The most distinctive feature of this site was a tryptophan, held on a strand and flanked by basic residues and a flexible loop. The target was the Double Cache domain-containing protein from Methanomicrobiales, and the binder was a 72-residue minibinder.

Target sequence: MRTREQVTELVNLTAGAMEKDAPGTIARINAGEHPFWDRENRALYVFVYDTNVTIVAEADNPRLIGVNMKGKTDVAGTPFREQIVEKALAGGTGWVDYIWMIPDRNGVYSKSAYFRRVEGSDSATYIVASGMYTPCAE

Starting binder sequence: MKAKIEVEGAKGRYLITIEPTLDDPEAMREAEELAKKVEIRDDEDLNDLMGRQFKILKERGGDVRVRARRIS

The tryptophan was Trp100. Around it lay target residues Arg63, Arg81 and Lys72, the loop from Thr73 to Gly77, and the acidic Glu138. The binder faced them with its helix 2, the loop before it, and its strand 3. All structures and binding effects described here were predicted by computation; none was measured in a laboratory. Each mutant was built on the reference, the best-ranked design up to that point, which was at first the starting design.

### Mutant 1: D45L + A68L

Asp45, in binder helix 2, formed a salt bridge with target Arg63. Ala68, in strand 3, made only slight contact with target Met101, Pro103 and Asn106. The double mutant was predicted to impair binding severely, and the reference was kept. The model gave no reliable placement, so no new contacts could be read. Leucine at 45 cannot pair with Arg63, which probably contributed.

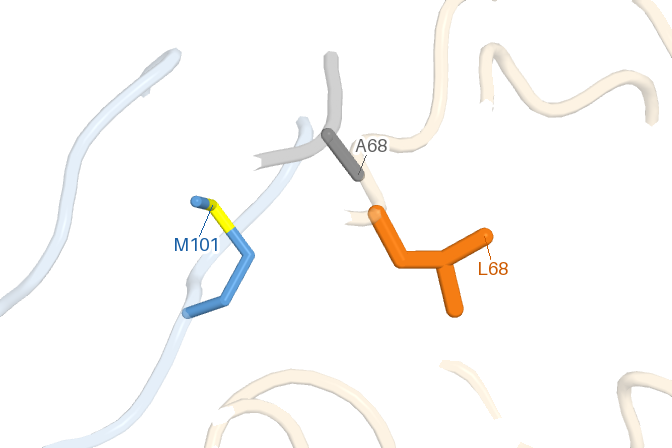
Close-up of A68L laid onto the reference pose, with the old side chain in gray, the new one in orange and target Met101 in blue. These views use one predicted model apiece and draw its polar contacts as dashes; some don't hold up in repeat predictions, and the text doesn't count them.

### Mutant 2: E44I + D45L + F54L

Three helix 2 residues changed. Glu44 packed against target Leu64 and Trp100 and formed a salt bridge with Arg81; Asp45 paired with Arg63; Phe54 packed against Val75, Ala76 and Gly77. Predicted affinity fell sharply, leaving the reference unchanged. The binder was not confidently placed. A likely factor was the loss of two acids facing two target arginines, though the mutations were not separated.

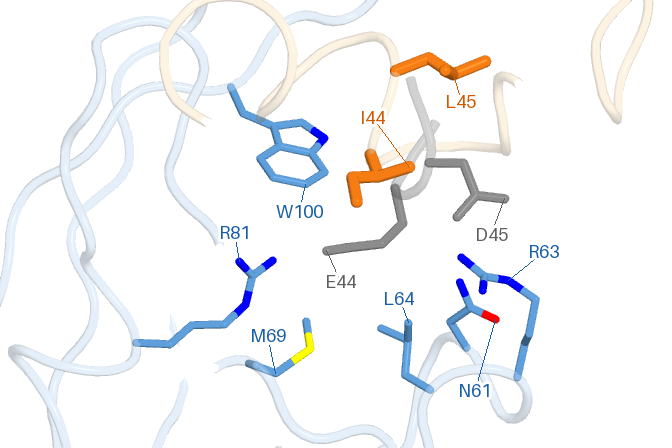
Close-up of E44I and D45L laid onto the reference pose, with target Asn61, Arg63, Leu64, Met69, Arg81 and Trp100.

### Mutant 3: L46Y + D48L + R70L

Leu46, in helix 2, packed against target Pro103, and Asp48 formed a salt bridge with Lys72. Arg70, in strand 3, paired with Asp104 and shared a backbone hydrogen bond with Pro103. This mutant ranked far worse in the predictions and was not carried forward. Its interface could not be resolved. Leucine at 48 left Lys72 without its acidic partner, one plausible cause among three changes.

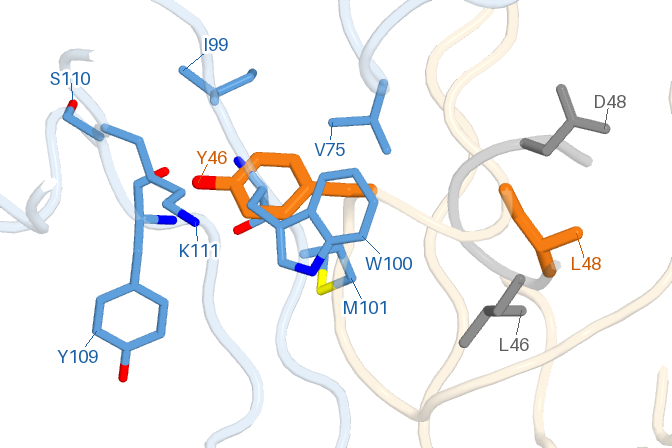
Close-up of L46Y and D48L laid onto the reference pose, with target Val75, Ile99, Trp100, Met101, Tyr109, Ser110 and Lys111.

### Mutant 4: M50L + F54Y + R65L

Met50, in helix 2, packed against target Val75 and Met101, and Phe54 against Val75, Ala76 and Gly77. Arg65, in strand 3, formed a salt bridge with Glu138. The combination was computed to be highly unfavorable, so the reference stood. No dependable binding pose emerged. The first two mutations kept much of the original character, whereas R65L removed a charge opposite Glu138 and may have mattered more.

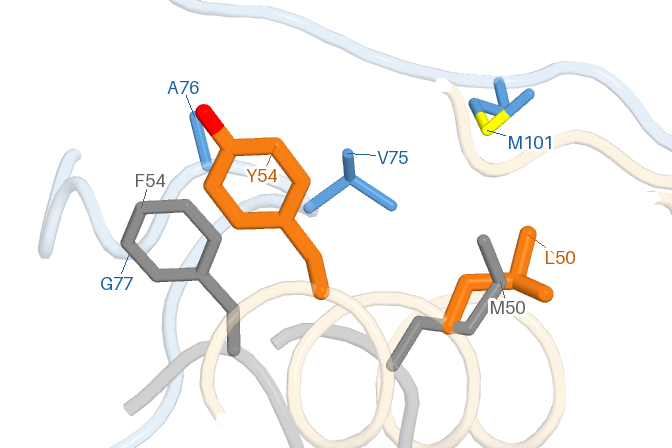
Close-up of F54Y and M50L, with target Val75, Ala76, Gly77 and Met101.

### Mutant 5: R41E + R67Q

Arg41, in the loop before helix 2, packed against target Arg63 despite their like charges. Arg67, in strand 3, packed against Met101 and Val108 and formed a salt bridge with Glu138. The mutant was predicted to impair binding, and the reference remained in place. Glu41 did gain a salt bridge with Arg63, but Gln67 kept only its packing on Met101. Losing the charge pair with Glu138 may have outweighed the gain.

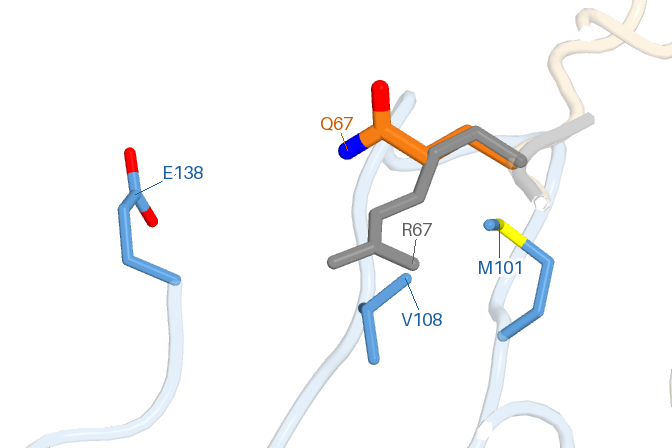
Close-up of R67Q, with target Met101, Val108 and Glu138.

### Mutant 6: D43M + A68W

Asp43, in helix 2, packed against target Pro103, while Ala68 lay in slight contact with Met101, Pro103 and Asn106. Predicted affinity dropped by a large margin, and the mutant was set aside. The model could not place the binder with confidence. Tryptophan is far bulkier than alanine and may not have fitted at 68, although D43M was not tested alone.

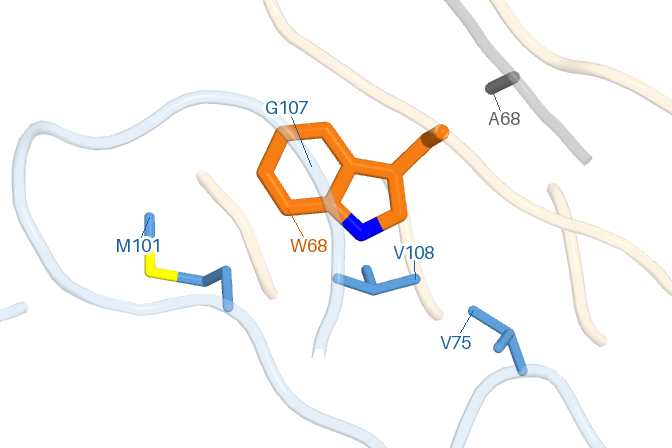
Close-up of A68W, with target Val75, Met101, Gly107 and Val108.

### Mutant 7: M50R + R65S + R67M

Met50 packed against target Val75 and Met101. Arg65 and Arg67 both formed salt bridges with Glu138, and Arg67 also packed against Met101 and Val108. The triple mutant ranked much worse by prediction, with no change of reference. Its contacts were left undefined. Both positive partners of Glu138 had gone, while a charge had entered a hydrophobic contact at 50; either could have contributed.

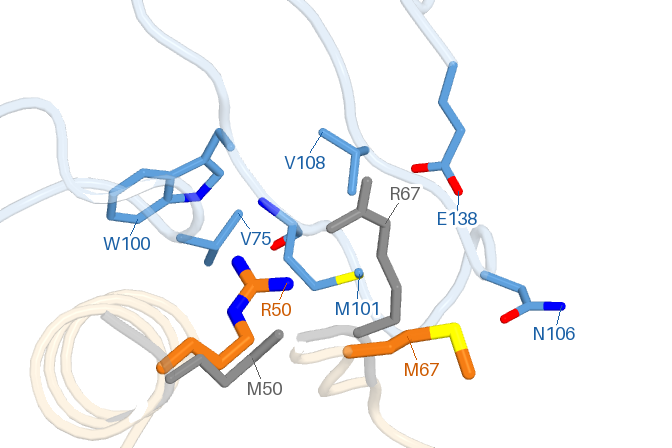
Close-up of R67M and M50R laid onto the reference pose, with target Val75, Trp100, Met101, Asn106, Val108 and Glu138.

### Mutant 8: R41E + L46F

Arg41 packed against target Arg63, and Leu46 against Pro103. Together the mutations were computed to be strongly unfavorable, and the reference was retained. No trustworthy pose was obtained. Because R41E had kept a defined interface in mutant 5, suspicion fell on the larger phenylalanine ring at 46, or on the pairing itself.

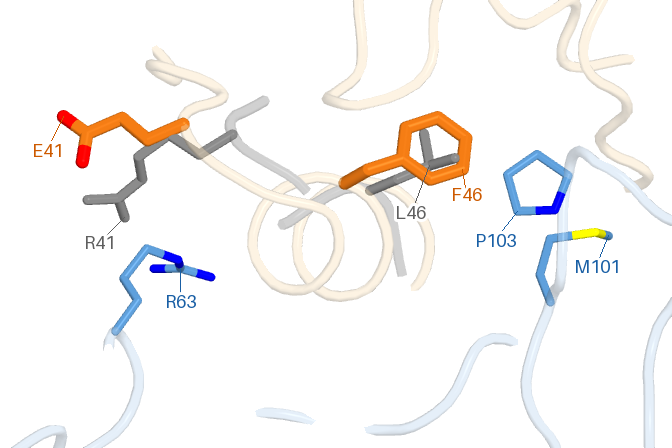
Close-up of R41E and L46F laid onto the reference pose, with target Arg63, Met101 and Pro103.

### Mutant 9: V66A + R69S

Both residues lay in strand 3. Val66 grazed target Val75, and Arg69 packed against Asn106. Predicted affinity fell, though less drastically than in most earlier mutants, and the reference did not change. Ala66 made slight contact with Met101 and Val108, and Ser69 still packed against Asn106. Binder Lys55 gained contact with Gly77, but Phe54 lost Val75 and Gly77, and Arg67 lost Val108. The smaller alanine may have weakened hydrophobic packing.

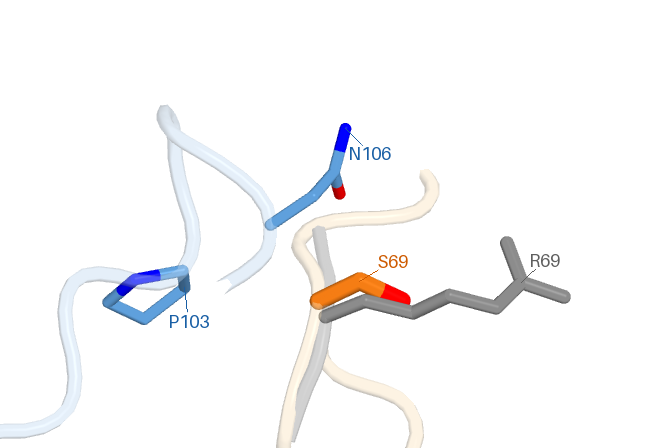
Close-up of R69S, with target Pro103 and Asn106.

### Mutant 10: F54L + R67A

Phe54 packed against target Val75, Ala76 and Gly77; Arg67 packed against Met101 and Val108 and paired with Glu138. The mutant was predicted to impair binding greatly, so the reference was preserved. The modelled complex was too uncertain to interpret. An aromatic ring and a charge had been lost together, and either loss could have contributed.

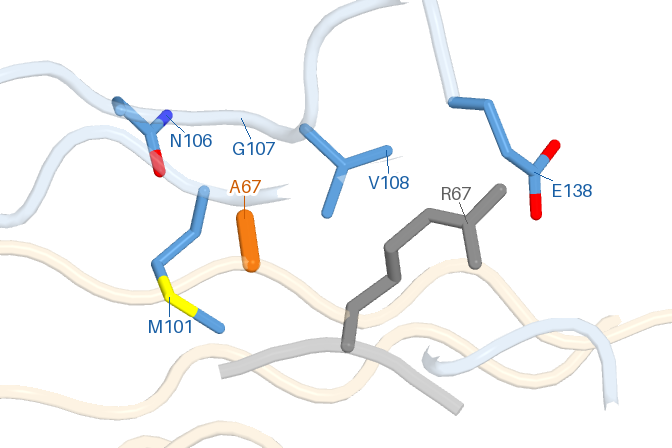
Close-up of R67A, with target Met101, Asn106, Gly107, Val108 and Glu138.

### Mutant 11: Y14R + D42K + R67Q

Tyr14, in strand 2, packed against target Pro103. Asp42, in the loop before helix 2, had a hydrogen bond to Asn61 and a salt bridge with Arg63, and Arg67 paired with Glu138. The mutant ranked far below the reference in the predictions and was dropped. Again, no clear pose resulted. Lysine at 42 would place like charge near Arg63, a plausible source of repulsion.

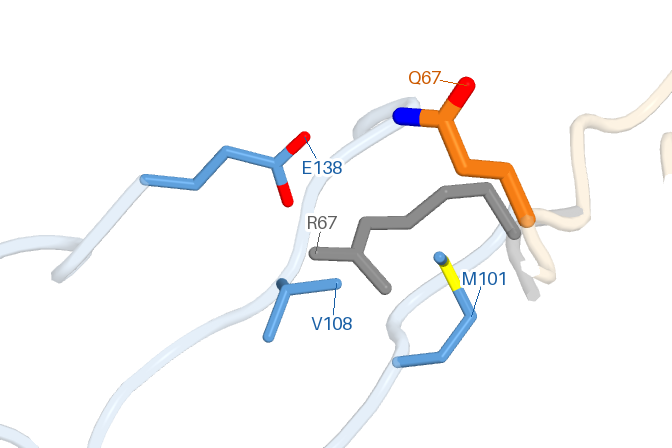
Close-up of R67Q laid onto the reference pose, with target Met101, Val108 and Glu138.

### Mutant 12: R41A + L46M + D48N

Arg41 packed against target Arg63, Leu46 against Pro103, and Asp48 formed a salt bridge with Lys72. Predicted affinity declined steeply, and the reference carried on. The new side chains had no reliably modelled contacts. Asparagine resembles aspartate in size but lacks its charge, so the lost pairing with Lys72 was a reasonable, unproven explanation.

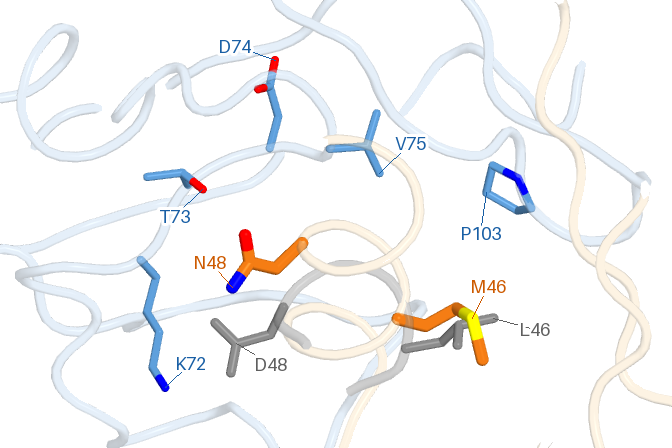
Close-up of D48N and L46M, with target Lys72, Thr73, Asp74, Val75 and Pro103.

### Mutant 13: D43P + R67Q + R70K

Asp43 packed against target Pro103, Arg67 paired with Glu138, and Arg70 paired with Asp104 and shared a backbone hydrogen bond with Pro103. The set was computed to be very unfavorable, and the reference held. The pose was not confident. R67Q had left a defined interface in mutant 5, so the other changes, or the combination, were probably involved.

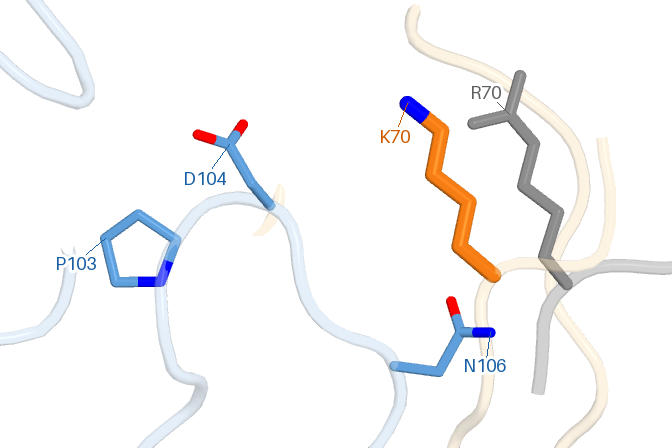
Close-up of R70K, with target Pro103, Asp104 and Asn106.

### Mutant 14: N47Y + M50I

Asn47, in helix 2, packed against target Val75, Trp100 and Met101, and its side chain hydrogen-bonded to the backbone of Met101. Met50 packed against Val75 and Met101. Binding was predicted to be badly impaired, and the reference was not replaced. No interface could be assigned. Tyrosine is much larger than asparagine and may have been too bulky beside Trp100.

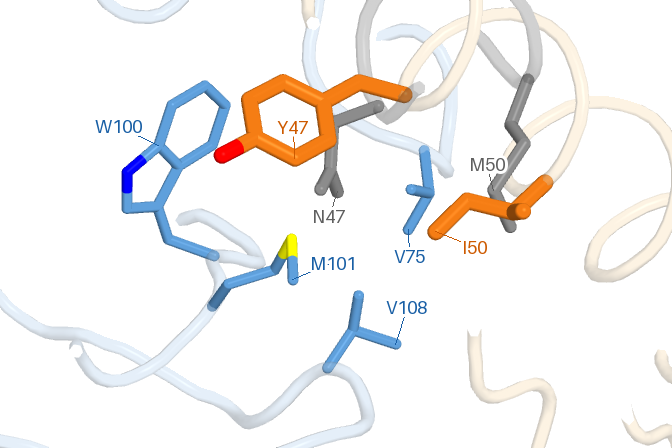
Close-up of N47Y and M50I, with target Val75, Trp100, Met101 and Val108.

### Mutant 15: D42E + E44I + F54I

Asp42 contacted target Asn61 and Arg63, Glu44 paired with Arg81, and Phe54 packed against Val75, Ala76 and Gly77. The mutant ranked far worse by prediction, and the reference stayed as before. The placement was unreliable. D42E preserved the negative charge, but E44I removed the one facing Arg81, which may have been costly.

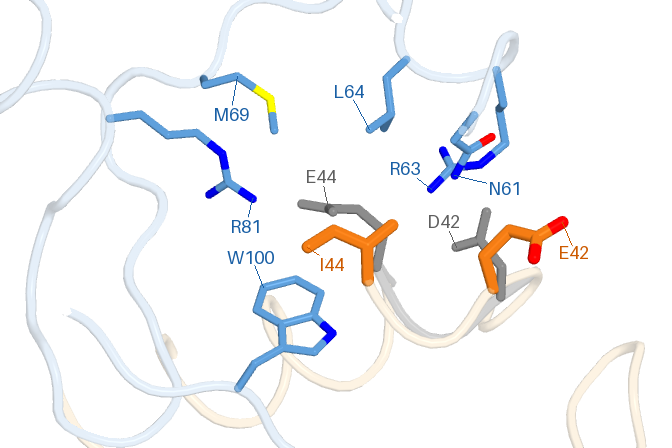
Close-up of E44I and D42E laid onto the reference pose, with target Asn61, Arg63, Leu64, Met69, Arg81 and Trp100.

### Mutant 16: P20W + G51A + F54Y

Pro20, in strand 2, had no lasting target contact. Gly51, in helix 2, lightly touched target Thr73, Asp74 and Val75, and Phe54 packed against Val75, Ala76 and Gly77. The mutant was predicted to improve binding and became the new reference. Tyr54 kept the packing, and its side chain added a hydrogen bond to the backbone of Ala76. Positions 20 and 51 were essentially unchanged in contact, while Asp48 lost its packing on Lys72 and Arg67 its salt bridge with Glu138. The added polar contact of Tyr54 was a likely contributor, though not isolated.

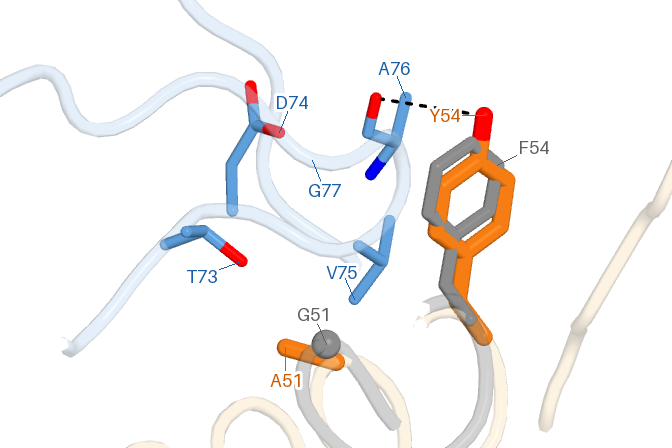
Close-up of F54Y and G51A, with target Thr73, Asp74, Val75, Ala76 and Gly77.

### Mutant 17: R69K + R70I

In strand 3, Arg69 packed against target Asn106, and Arg70 paired with Asp104 and shared a backbone hydrogen bond with Pro103. Predicted affinity rose, and this mutant became the reference. Lys69 only skimmed Asn106 and Gly107, while the backbone of Ile70 hydrogen-bonded to Asn106. Asp42 gained packing on Asn61, and Asp43 on Met101, though near the like-charged Asp60. Tyr14, Asp43 and Leu46 all lost Pro103. These contacts did not clearly explain the gain.

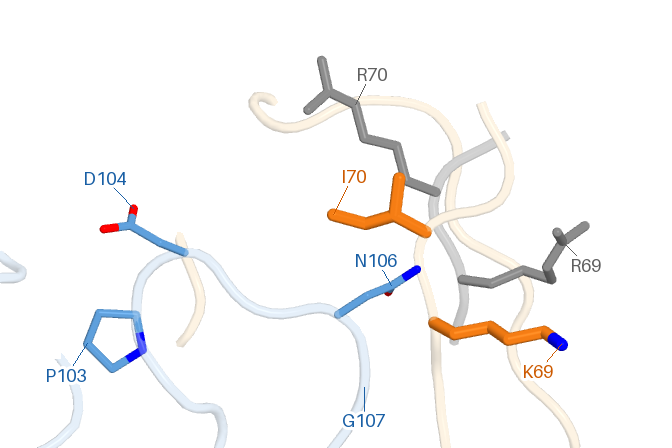
Close-up of R70I and R69K, with target Pro103, Asp104, Asn106 and Gly107.

### Mutant 18: R41Y + E44I + I70N

Arg41 packed against target Arg63. Glu44 now packed against Leu64 and Met69 and kept its salt bridge with Arg81, and the backbone of Ile70 hydrogen-bonded to Asn106. The mutant was computed to be markedly unfavorable, so mutant 17 remained the reference. The model did not settle on a dependable pose. Isoleucine at 44 once more left Arg81 unpaired, a probable but unisolated factor.

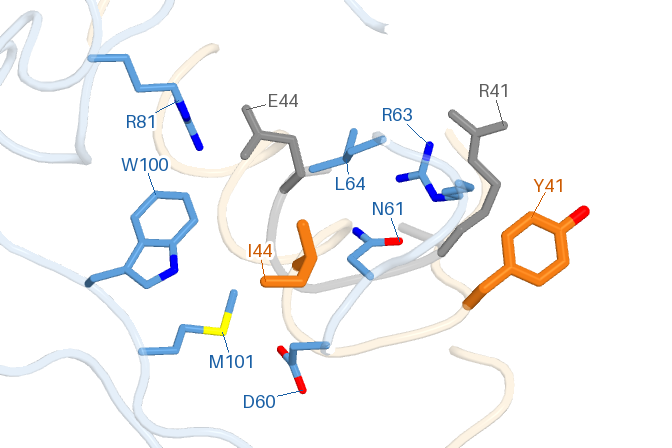
Close-up of E44I and R41Y, with target Asp60, Asn61, Arg63, Leu64, Arg81, Trp100 and Met101.

### Mutant 19: N47Q + I70R

In the reference, the Asn47 side chain hydrogen-bonded to the backbone of target Thr73 and Val75 and packed against Asp74 and Trp100; the backbone of Ile70 bonded to Asn106. The mutant ranked far worse in the predictions, and the reference was kept. Here the contacts could be read: Gln47 hydrogen-bonded to the backbone of Met101 and packed against it and Trp100, while Arg70 regained its backbone bond with Pro103. Tyr14 and Leu46 regained Pro103, Met50 gained Met101, and Asp42 and Asp43 lost their recent packing. The longer glutamine may have suited the loop less well, but I70R was not separated from it.

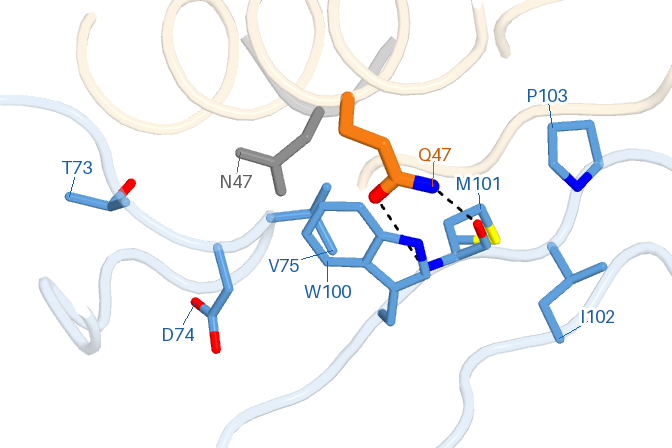
Close-up of N47Q, with target Thr73, Asp74, Val75, Trp100, Met101, Ile102 and Pro103.

### Best design

Mutant 17 was the best overall, carrying P20W + G51A + F54Y + R69K + R70I. It ranked far better than the starting design in the predictions, with a confidently modelled interface.

Final binder sequence: MKAKIEVEGAKGRYLITIEWTLDDPEAMREAEELAKKVEIRDDEDLNDLMARQYKILKERGGDVRVRAKIIS

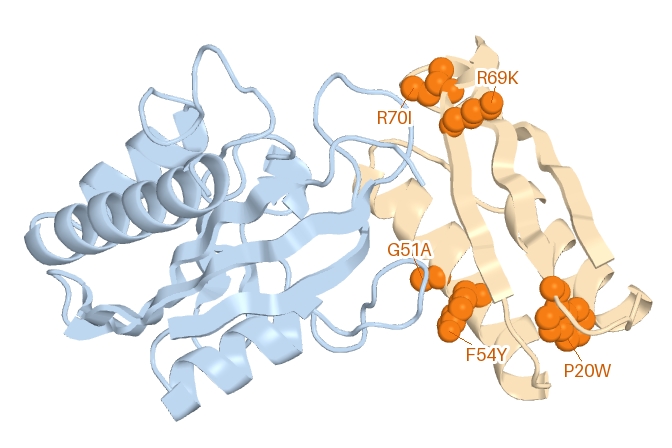
The whole final complex, with the target in pale blue, the binder in pale orange and the side chains that differ from the start as orange spheres.

### What this target wanted from a binder

The predictions favored acids along the start of helix 2 and the loop before it: Asp42 and Asp45 facing target Arg63, Glu44 facing Arg81, and Asp48 facing Lys72. Every mutant that neutralized or reversed one of these charges ranked far worse, though always alongside other mutations. Asn47 suited the loop and Trp100; neither tyrosine nor glutamine replaced it successfully in the combinations tried.

Beyond these, methionine was retained at 50 and an aromatic residue at 54, where tyrosine appeared in the first improved mutant. Leucine and isoleucine at 54 occurred only in poorly ranked combinations. Arginines at 65 and 67 suited Glu138, although the contact from 67 came and went between models. Ala68 was best left small, since leucine and tryptophan both accompanied large predicted losses.

Charge alone was not a sufficient guide. Glu41 paired with Arg63 in a mutant that still ranked worse, and R69K + R70I improved the prediction while giving up a salt bridge with Asp104. The safest reading was to keep the acids facing the basic cluster, avoid bulk at 47 and 68, and treat lessons drawn from combined mutations as provisional.